# Mutating a nanobody against TsaE

The target is the tRNA threonylcarbamoyladenosine biosynthesis protein TsaE from Desulfovibrionaceae.

Target sequence: MKSLSVVLSDARATEELGRAMAASLSSRPGFALLLEGDLGAGKTTLVRGLVGALPGAHAAEVASPSFTICNLYPTEPAIAHYDLYRLEGQAPGDDLLDDLETVDTLVIVEWAQYLVGPGRPEERVECLLSSREKGRKAVFRAQGQKAEGFLDSLARKLVAMSVPFQSPTGDDT

Starting nanobody, numbered sequentially: QLQLVESGGGLVQAGGSMRLSCAASRNFGISSMGWHRQAPGKQRELVAKIMPRRALYADSVKGRFTISRDNTKNTVYLQMNSLKVEDTAVYYCAAADRDDNTEYWGQGTQVTVSS

The two are predicted to dock like this:
């Protein structure tokens, strides 16, 4: 599994990482983005940076969909943005399962630790956002060939942007 | 294999209306259908997409365009009202197939809006 980690000094750095992720997407990514981390860890800030950098964006419309469960963005690729906070202990709804099967929509899931077992797609990028004394840390793990290709592209974008990152081998066997 | 056939394009005056149709060769395995457009010298952009429970619109067409689907005929429609010159483009039907994880495209239909 390919992994990559980035230290983020503030919310602006988190949005910049989101913009780098947008620049690393193909037109049909073929993986789901699974965000984990506590309340206030920067998940929605990361999504705002990503969505705002795509064609067709409405940066002012990006908010956590915890109340609505899902927000749709008319970007290229189109984005289905889920927040599973209210689904603790419940099966995900049919809309999420249907969206995870499409190739033309990037599915982004906040609170993805509630997406258990067979609900986790084979092609995925997991991103754990955690608090530090100063700022945040984002740890990415890729499952599947398309997801690994995305992390390769993201690493190249971070180099081009002079953003420091670590790319330890994910294989400690 | 999925085939998509667009129809309904042509020439229209600004402020006018036009309806596009896209017929799919089958109804099973399709998770979404929609319309994209490409103006000369521009990148292709999403116009509207219909999903099982909701529709998604580009901001430039919200309130003017309506997407609908007739599941009995495997056909998606784009009703375009209050047309503007900047709506001039080739309009492409697209459908996502969940069984082979592939997106299929029609050949495109020209819409020309004259002032």
């Amino acid at each position: 599994m390919k992994s990559l980690s980035v230290v983020l000094s503030d919310a602006r750095a988190t949005e910049e990482l989101g913009r780098a992720m947008a620049a690393s997407l193909s037109s049909r990514p073929g993986f789901a983005l699974l965000l984990e981390g506590d309340l206030g860890a920067g998940k929605t800030t990361l999504v705002r940076g990503l969505v705002g950098a795509l064609p067709g964006a409405h940066a002012a419309e990006v908010a956590s969909p915890s109340f609505t469960i899902c927000n749709l963005y008319p970007t290229e690729p189109a984005i289905a943005h889920y927040d599973l906070y209210r689904l603790e202990g419940q099966a995900p709804g049919d809309d999420l399962l249907d969206d995870l099967e499409t190739v033309d929509t990037l599915v982004i899931v906040e609170w993805a630790q509630y997406l258990v077992g067979p609900g986790r797609p084979e092609e995925r990028v997991e991103c754990l956002l955690s608090s530090r004394e100063k700022g945040r840390k984002a740890v990415f793990r890729a499952q599947g060939q398309k997801a690994e290709g995305f992390l390769d592209s993201l690493a190249r974008k971070l180099v081009a942007m002079s953003v420091p990152f670590q790319s330890p081998t994910g294989d400690d066997t | 294999q999925l085939q998509l056939v667009e129809s309904g394009g042509g020439l229209v005056q600004a402020g006018g209306s036009m309806r596009l149709s896209c017929a799919a060769s089958r109804n099973f395995g399709i998770s979404s259908m929609g319309w994209h457009r490409q103006a000369p010298g521009k990148q292709r952009e999403l116009v509207a997409k219909i999903m099982p429970r909701r529709a998604l619109y580009a901001d430039s067409v919200k309130g003017r365009f309506t997407i609908s689907r007739d599941n009995t005929k495997n056909t998606v429609y784009l009703q375009m009202n209050s047309l503007k010159v900047e709506d001039t483009a080739v309009y492409y039907c697209a459908a996502a197939d969940r069984d082979d994880n592939t997106e299929y495209w029609g050949q495109g239909t020209q819409v020309t809006v004259s002032s």

All structures and binding changes described here are computed predictions, not experimental observations.

## 1. R98K

R98K, in the binder's CDR3, is expected to help. The arginine grazes target Glu101, whereas the lysine grazes target Val103, and binder Arg54 loses its salt bridge to target Asp95. These contacts do not explain the gain. The variant becomes the parent sequence, on which further mutations are made.

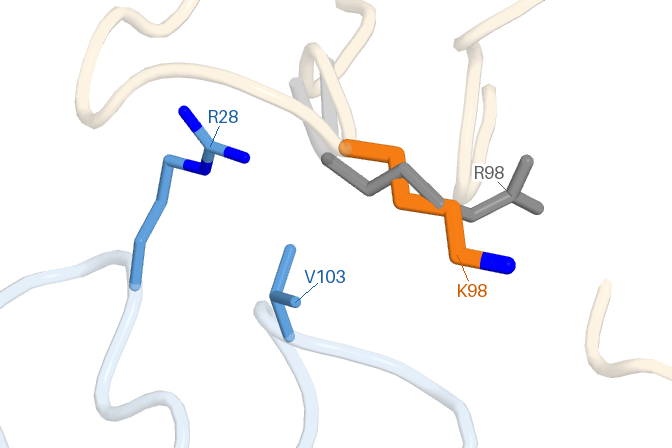
R98K near target Arg28 and Val103, with the old side chain in gray overlaid on the new pose, the new one in orange and target residues in blue. Only one of the repeated predictions is pictured each time, with dashes for its possible hydrogen bonds; the text goes by what most predictions agree on, which may be fewer bonds.

## 2. D99R

D99R, also in CDR3, is inferior by the score and is dropped. Neither side chain holds a steady target contact. Binder Arg54 regains its bridge to target Asp95, but binder Met51 and Pro52 lose their packing against target Thr105 and Thr102, respectively, suggesting an indirect cost.

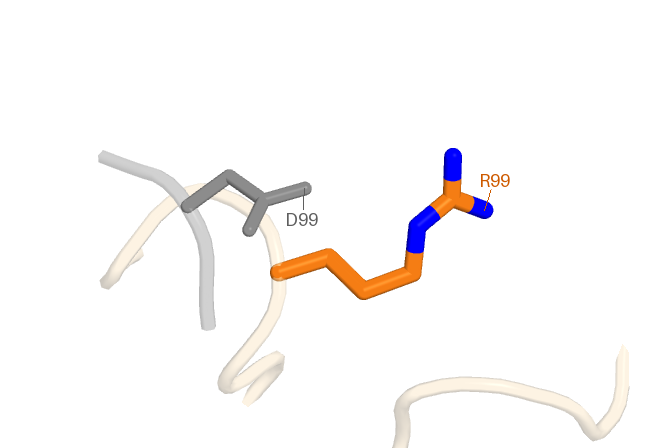
D99R, with no target residue close enough to draw.

## 3. A55P

The CDR2 mutation A55P is superior by the score and joins the parent sequence. Neither residue engages the target steadily, so proline may act by restricting the backbone. Binder Arg54 and Glu103 gain salt bridges to target Asp95 and Arg28, and binder Lys98 settles against target Glu101, although binder Pro52 and Arg53 give up contacts.

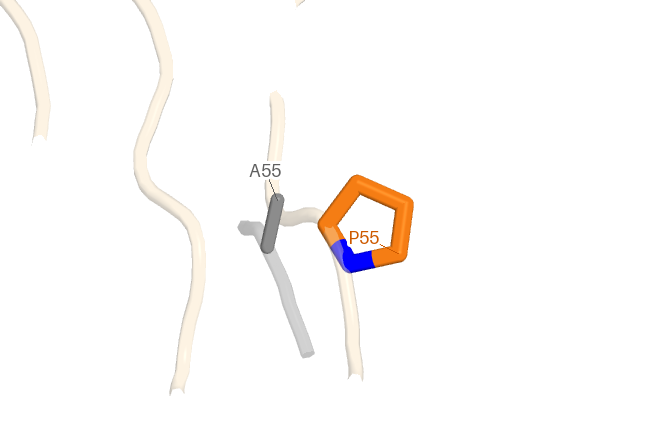
A55P, with no target residue within drawing range.

## 4. R53N

R53N in CDR2 is expected to hurt, so arginine stays. Its salt bridges to target Asp95 and Asp98 become hydrogen bonds, and binder Arg54 loses its bridge to target Asp95. A neutral amide probably complements this acidic helical patch less well than a positive charge.

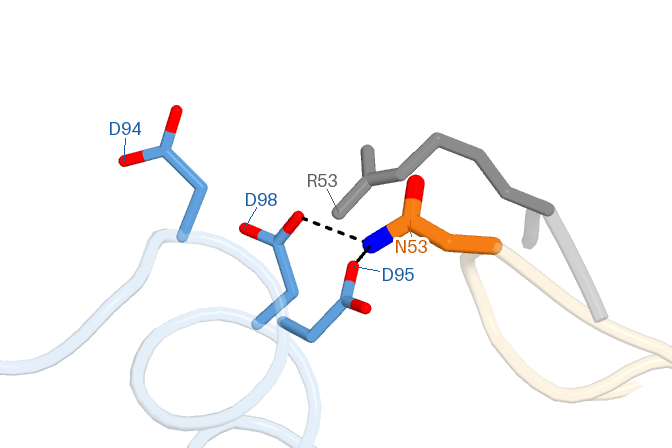
R53N beside target Asp94, Asp95 and Asp98.

## 5. K98R+N101D

Together, K98R+N101D in CDR3 are far inferior by the score. Binder Arg98 keeps the lysine's salt bridge to target Glu101 but not its packing. Binder Asn101 rested against target Val103; the aspartate instead bridges to target Lys146 and makes a backbone hydrogen bond with target Arg28. Meanwhile, binder Glu103 loses its bridge to that arginine. This variant alone cannot separate the mutations' effects.

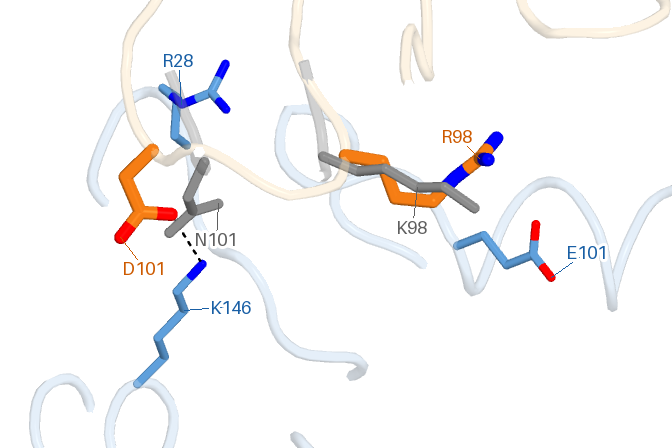
K98R+N101D near target Arg28, Glu101 and Lys146, with the old binder overlaid on the new pose.

## 6. T102W

T102W in CDR3 is expected to hurt greatly. The threonine only brushes target Val103, and the variant cannot be placed reliably. Tryptophan may be too bulky here, though there are no dependable contacts to confirm it.

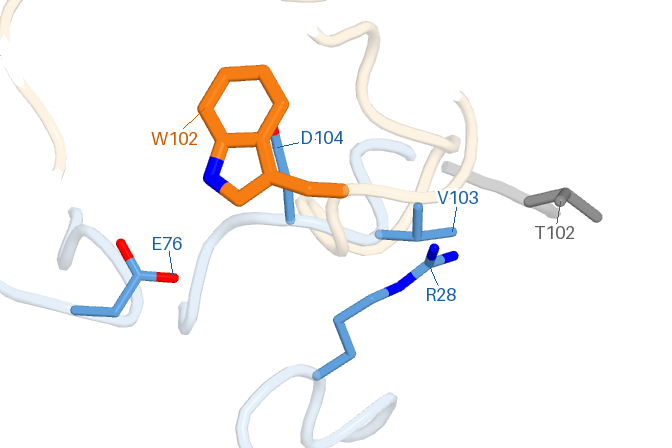
T102W overlaid on the parent's pose, near target Arg28, Glu76, Val103 and Asp104.

## 7. N101D+E103S

By the score, the CDR3 pair N101D+E103S is far inferior. Binder Asp101 again trades packing against target Val103 for contacts with target Arg28 and Lys146. Binder Glu103 lay against target Arg28 and paired with its charge, while the short, neutral serine hardly reaches it. Binder Arg53 and Lys98 also lose contacts. Either mutation could be responsible.

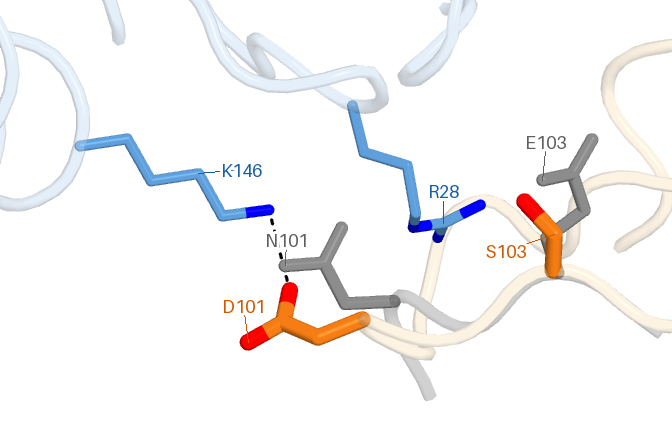
N101D+E103S near target Arg28 and Lys146, with the old binder overlaid on the new pose.

## 8. Y57N

In CDR2, Y57N is expected to hurt substantially. Both residues only skim target Pro74, so direct contacts do not explain the result. Binder Glu103 loses its bridge to target Arg28, and the tyrosine may help maintain the binder's shape or orientation.

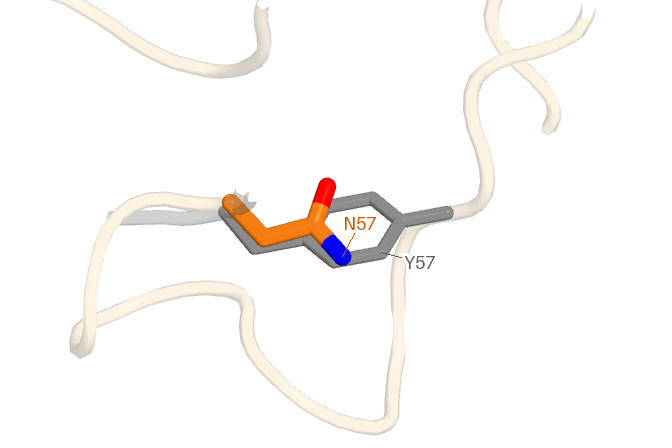
Y57N, with no target residue near enough to show.

## 9. K98R

Alone, the reversion K98R is about level with the parent sequence, which keeps lysine. Either side chain lies against target Glu101 and forms a salt bridge with it. This points to N101D, alone or in combination, as the source of the loss in variant 5.

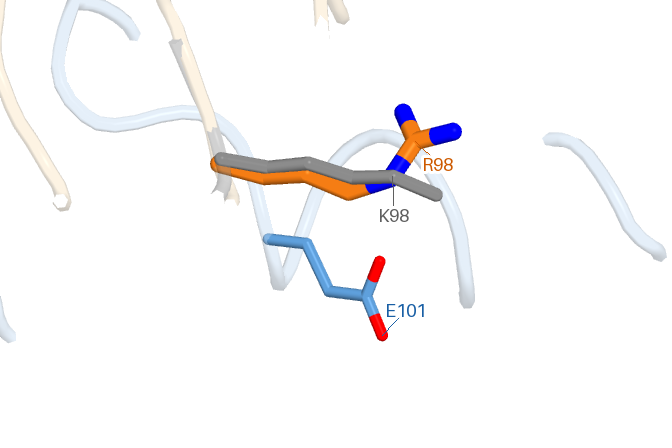
K98R beside target Glu101.

## 10. F28D+E103Q

F28D+E103Q, spanning CDR1 and CDR3, is far inferior by the score. Binder position 28 has no stable target contact before or after. Binder Gln103 loses the glutamate's packing and salt bridge with target Arg28, merely grazing it and target Ser27. The missing charge may matter, but removing the phenylalanine could also disturb CDR1.

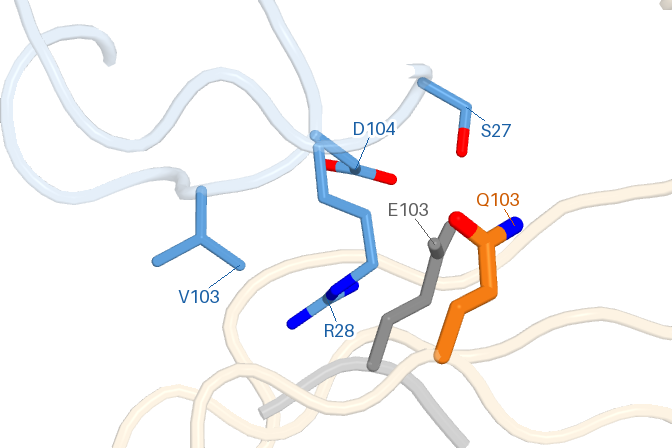
E103Q among target Ser27, Arg28, Val103 and Asp104.

## 11. L56I

The CDR2 mutation L56I is expected to hurt severely. Leucine lies across target Leu72, Tyr73 and Pro74, whereas isoleucine misses the tyrosine. Binder Lys98 and Glu103 lose contacts too. Since these isomers are similarly hydrophobic, shape probably makes the difference.

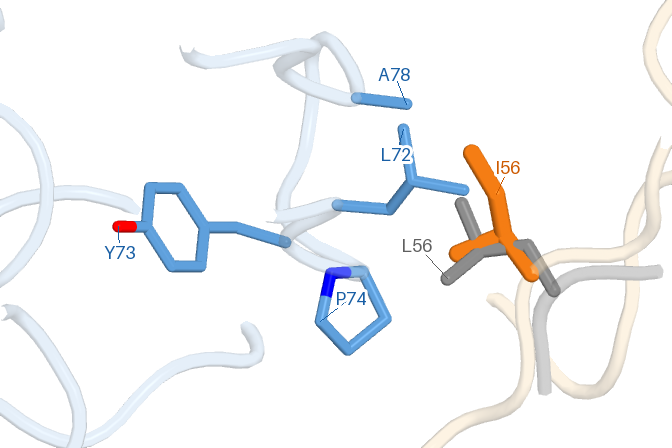
L56I with target Leu72, Tyr73, Pro74 and Ala78.

## 12. P52K

With P52K in CDR2, the variant is far inferior by the score. Proline makes only glancing contact with target Asp98, and the lysine variant has no trustworthy pose. Despite the nearby negative charge, a long basic side chain may not fit.

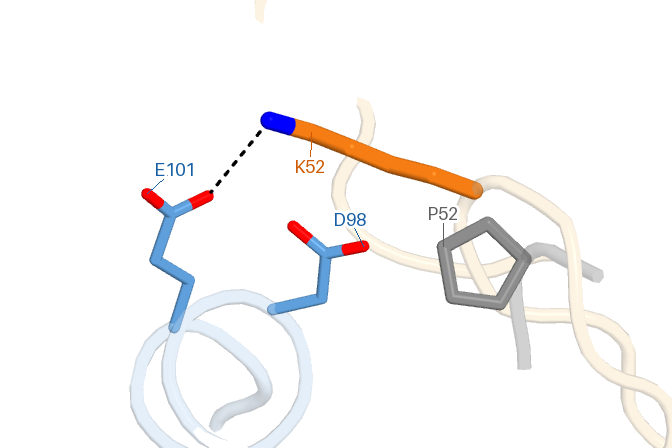
P52K near target Asp98 and Glu101.

## 13. L56V

L56V is expected to hurt greatly. The variant's placement is too uncertain to show what remains of leucine's packing against target Leu72, Tyr73 and Pro74. Valine, like isoleucine, branches next to the backbone and may cover this surface poorly.

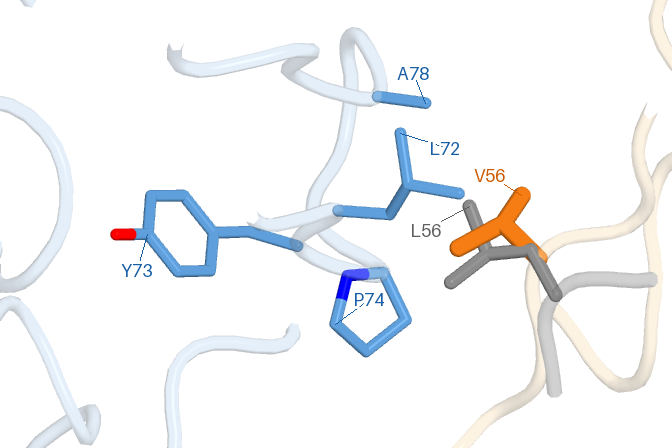
L56V with target Leu72, Tyr73, Pro74 and Ala78.

## 14. P52G+D99R

P52G+D99R, in CDR2 and CDR3, is superior by the score and becomes the parent sequence. Proline's light touch on target Asp98 disappears, and neither new residue contacts the target steadily. Binder Lys98 gains a salt bridge to target Asp98, while binder Arg53 loses its bridges to target Asp95 and Asp98, and binder His36 its hydrogen bond to target Glu76.

Glycine's flexibility may let the loops resettle. D99R alone was inferior on an earlier parent, but P52G is untested alone, so the credit belongs to the pair.

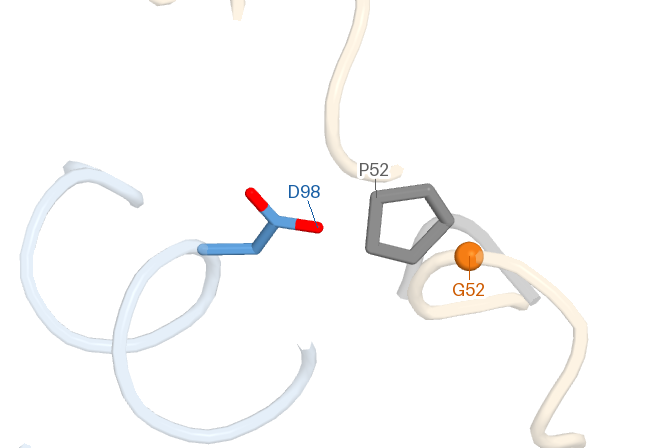
P52G near target Asp98.

## 15. M51Y+L56W

The CDR2 pair M51Y+L56W is far inferior by the score. In the parent sequence, binder Met51 rests against target Leu72 and Thr105, and binder Leu56 covers target Leu72 through Pro74. The variant yields no reliable pose. Larger rings may crowd this shared surface, though neither mutation can be singled out.

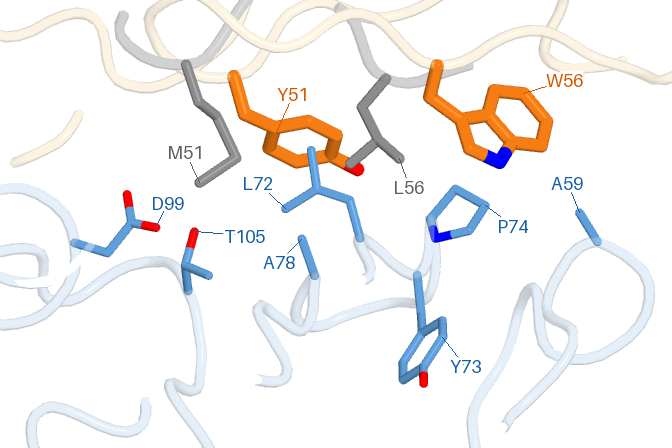
M51Y+L56W amid target residues including Leu72, Tyr73, Pro74 and Thr105.

## 16. R54M

R54M in CDR2 is expected to hurt badly. Arginine hydrogen-bonds to target Tyr82, lies against target Asp95, and forms salt bridges with it and target Asp99. The variant's contacts are uncertain, but methionine offers neither charge nor hydrogen-bond donors, which probably explains the loss.

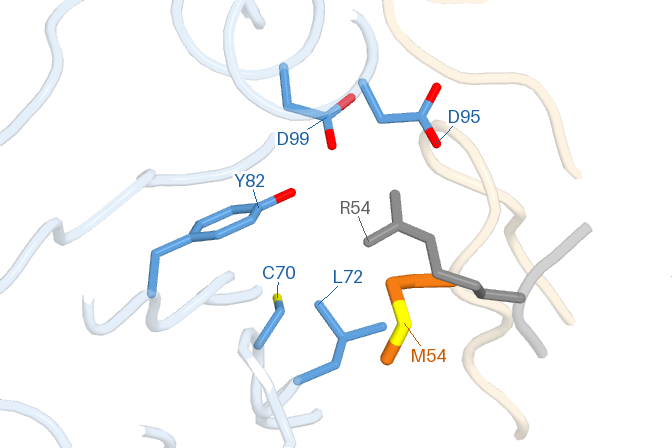
R54M with target Cys70, Leu72, Tyr82, Asp95 and Asp99.

## 17. S31T+N101D

S31T+N101D, in CDR1 and CDR3, is far inferior by the score. Binder Thr31 keeps serine's packing against target Thr102 but loses the hydrogen bond. Binder Asp101 leaves target Val103 for a salt bridge with target Lys146, while binder Lys98 and Glu103 lose their bridges. N101D is again suspect, though not isolated.

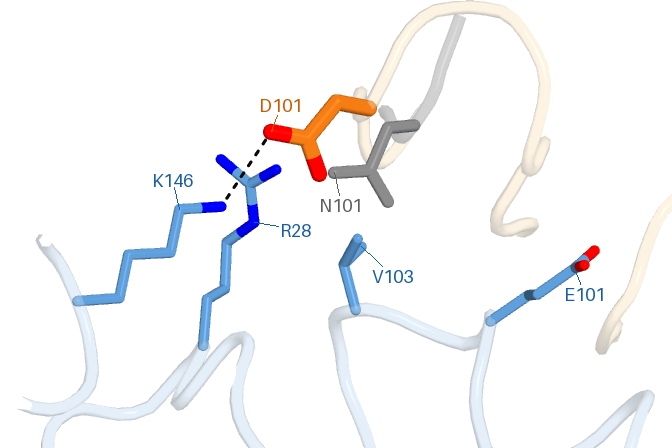
N101D near target Arg28, Glu101, Val103 and Lys146.

## 18. K49H

K49H in CDR2 is expected to hurt greatly. Lysine forms a salt bridge with target Asp104, and the histidine variant cannot be positioned with confidence. Shorter and mostly uncharged, histidine probably cannot replace that pairing.

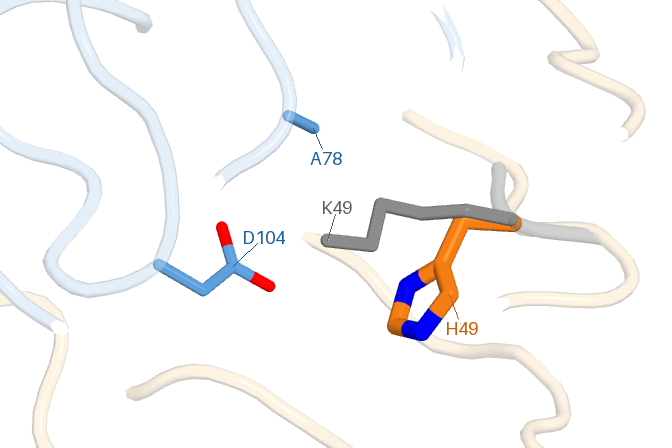
K49H overlaid on the parent's pose, near target Ala78 and Asp104.

## What the predictions favor

The best design is variant 14, carrying P52G+A55P+R98K+D99R. It is far superior to the starting nanobody by the score, and its interface is predicted with moderate confidence.

Final sequence: QLQLVESGGGLVQAGGSMRLSCAASRNFGISSMGWHRQAPGKQRELVAKIMGRRPLYADSVKGRFTISRDNTKNTVYLQMNSLKVEDTAVYYCAAADKRDNTEYWGQGTQVTVSS

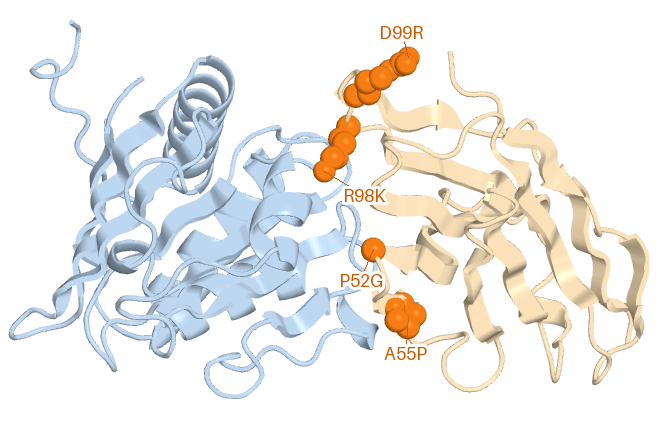
The final complex, with the target pale blue, the binder pale orange and side chains that differ from the start as orange spheres.

The predictions favor long, positive side chains facing the target's acids: binder Lys49 at target Asp104, and binder Arg54 at target Asp95 and Asp99. They also favor closely fitted hydrophobic packing over target Leu72 through Pro74, supplied by binder Leu46, Met51 and Leu56, with leucine preferred at 56 even over its close relatives. Around these, the best design pairs binder Glu103 with target Arg28, binder Ser31 with target Thr102, and binder Asn101 with target Val103, although these positions change only in double mutants.

The predicted gains come from loop positions with little direct contact when mutated: binder Pro55, Lys98, and Gly52 together with Arg99. The predictions argue against removing the charge at binder positions 49 or 54, placing lysine at 52 or tryptophan at 102, and replacing binder Tyr57 with asparagine. Every variant with binder Asp101 also fares poorly despite its new salt bridge, so weigh any added contact against those lost elsewhere.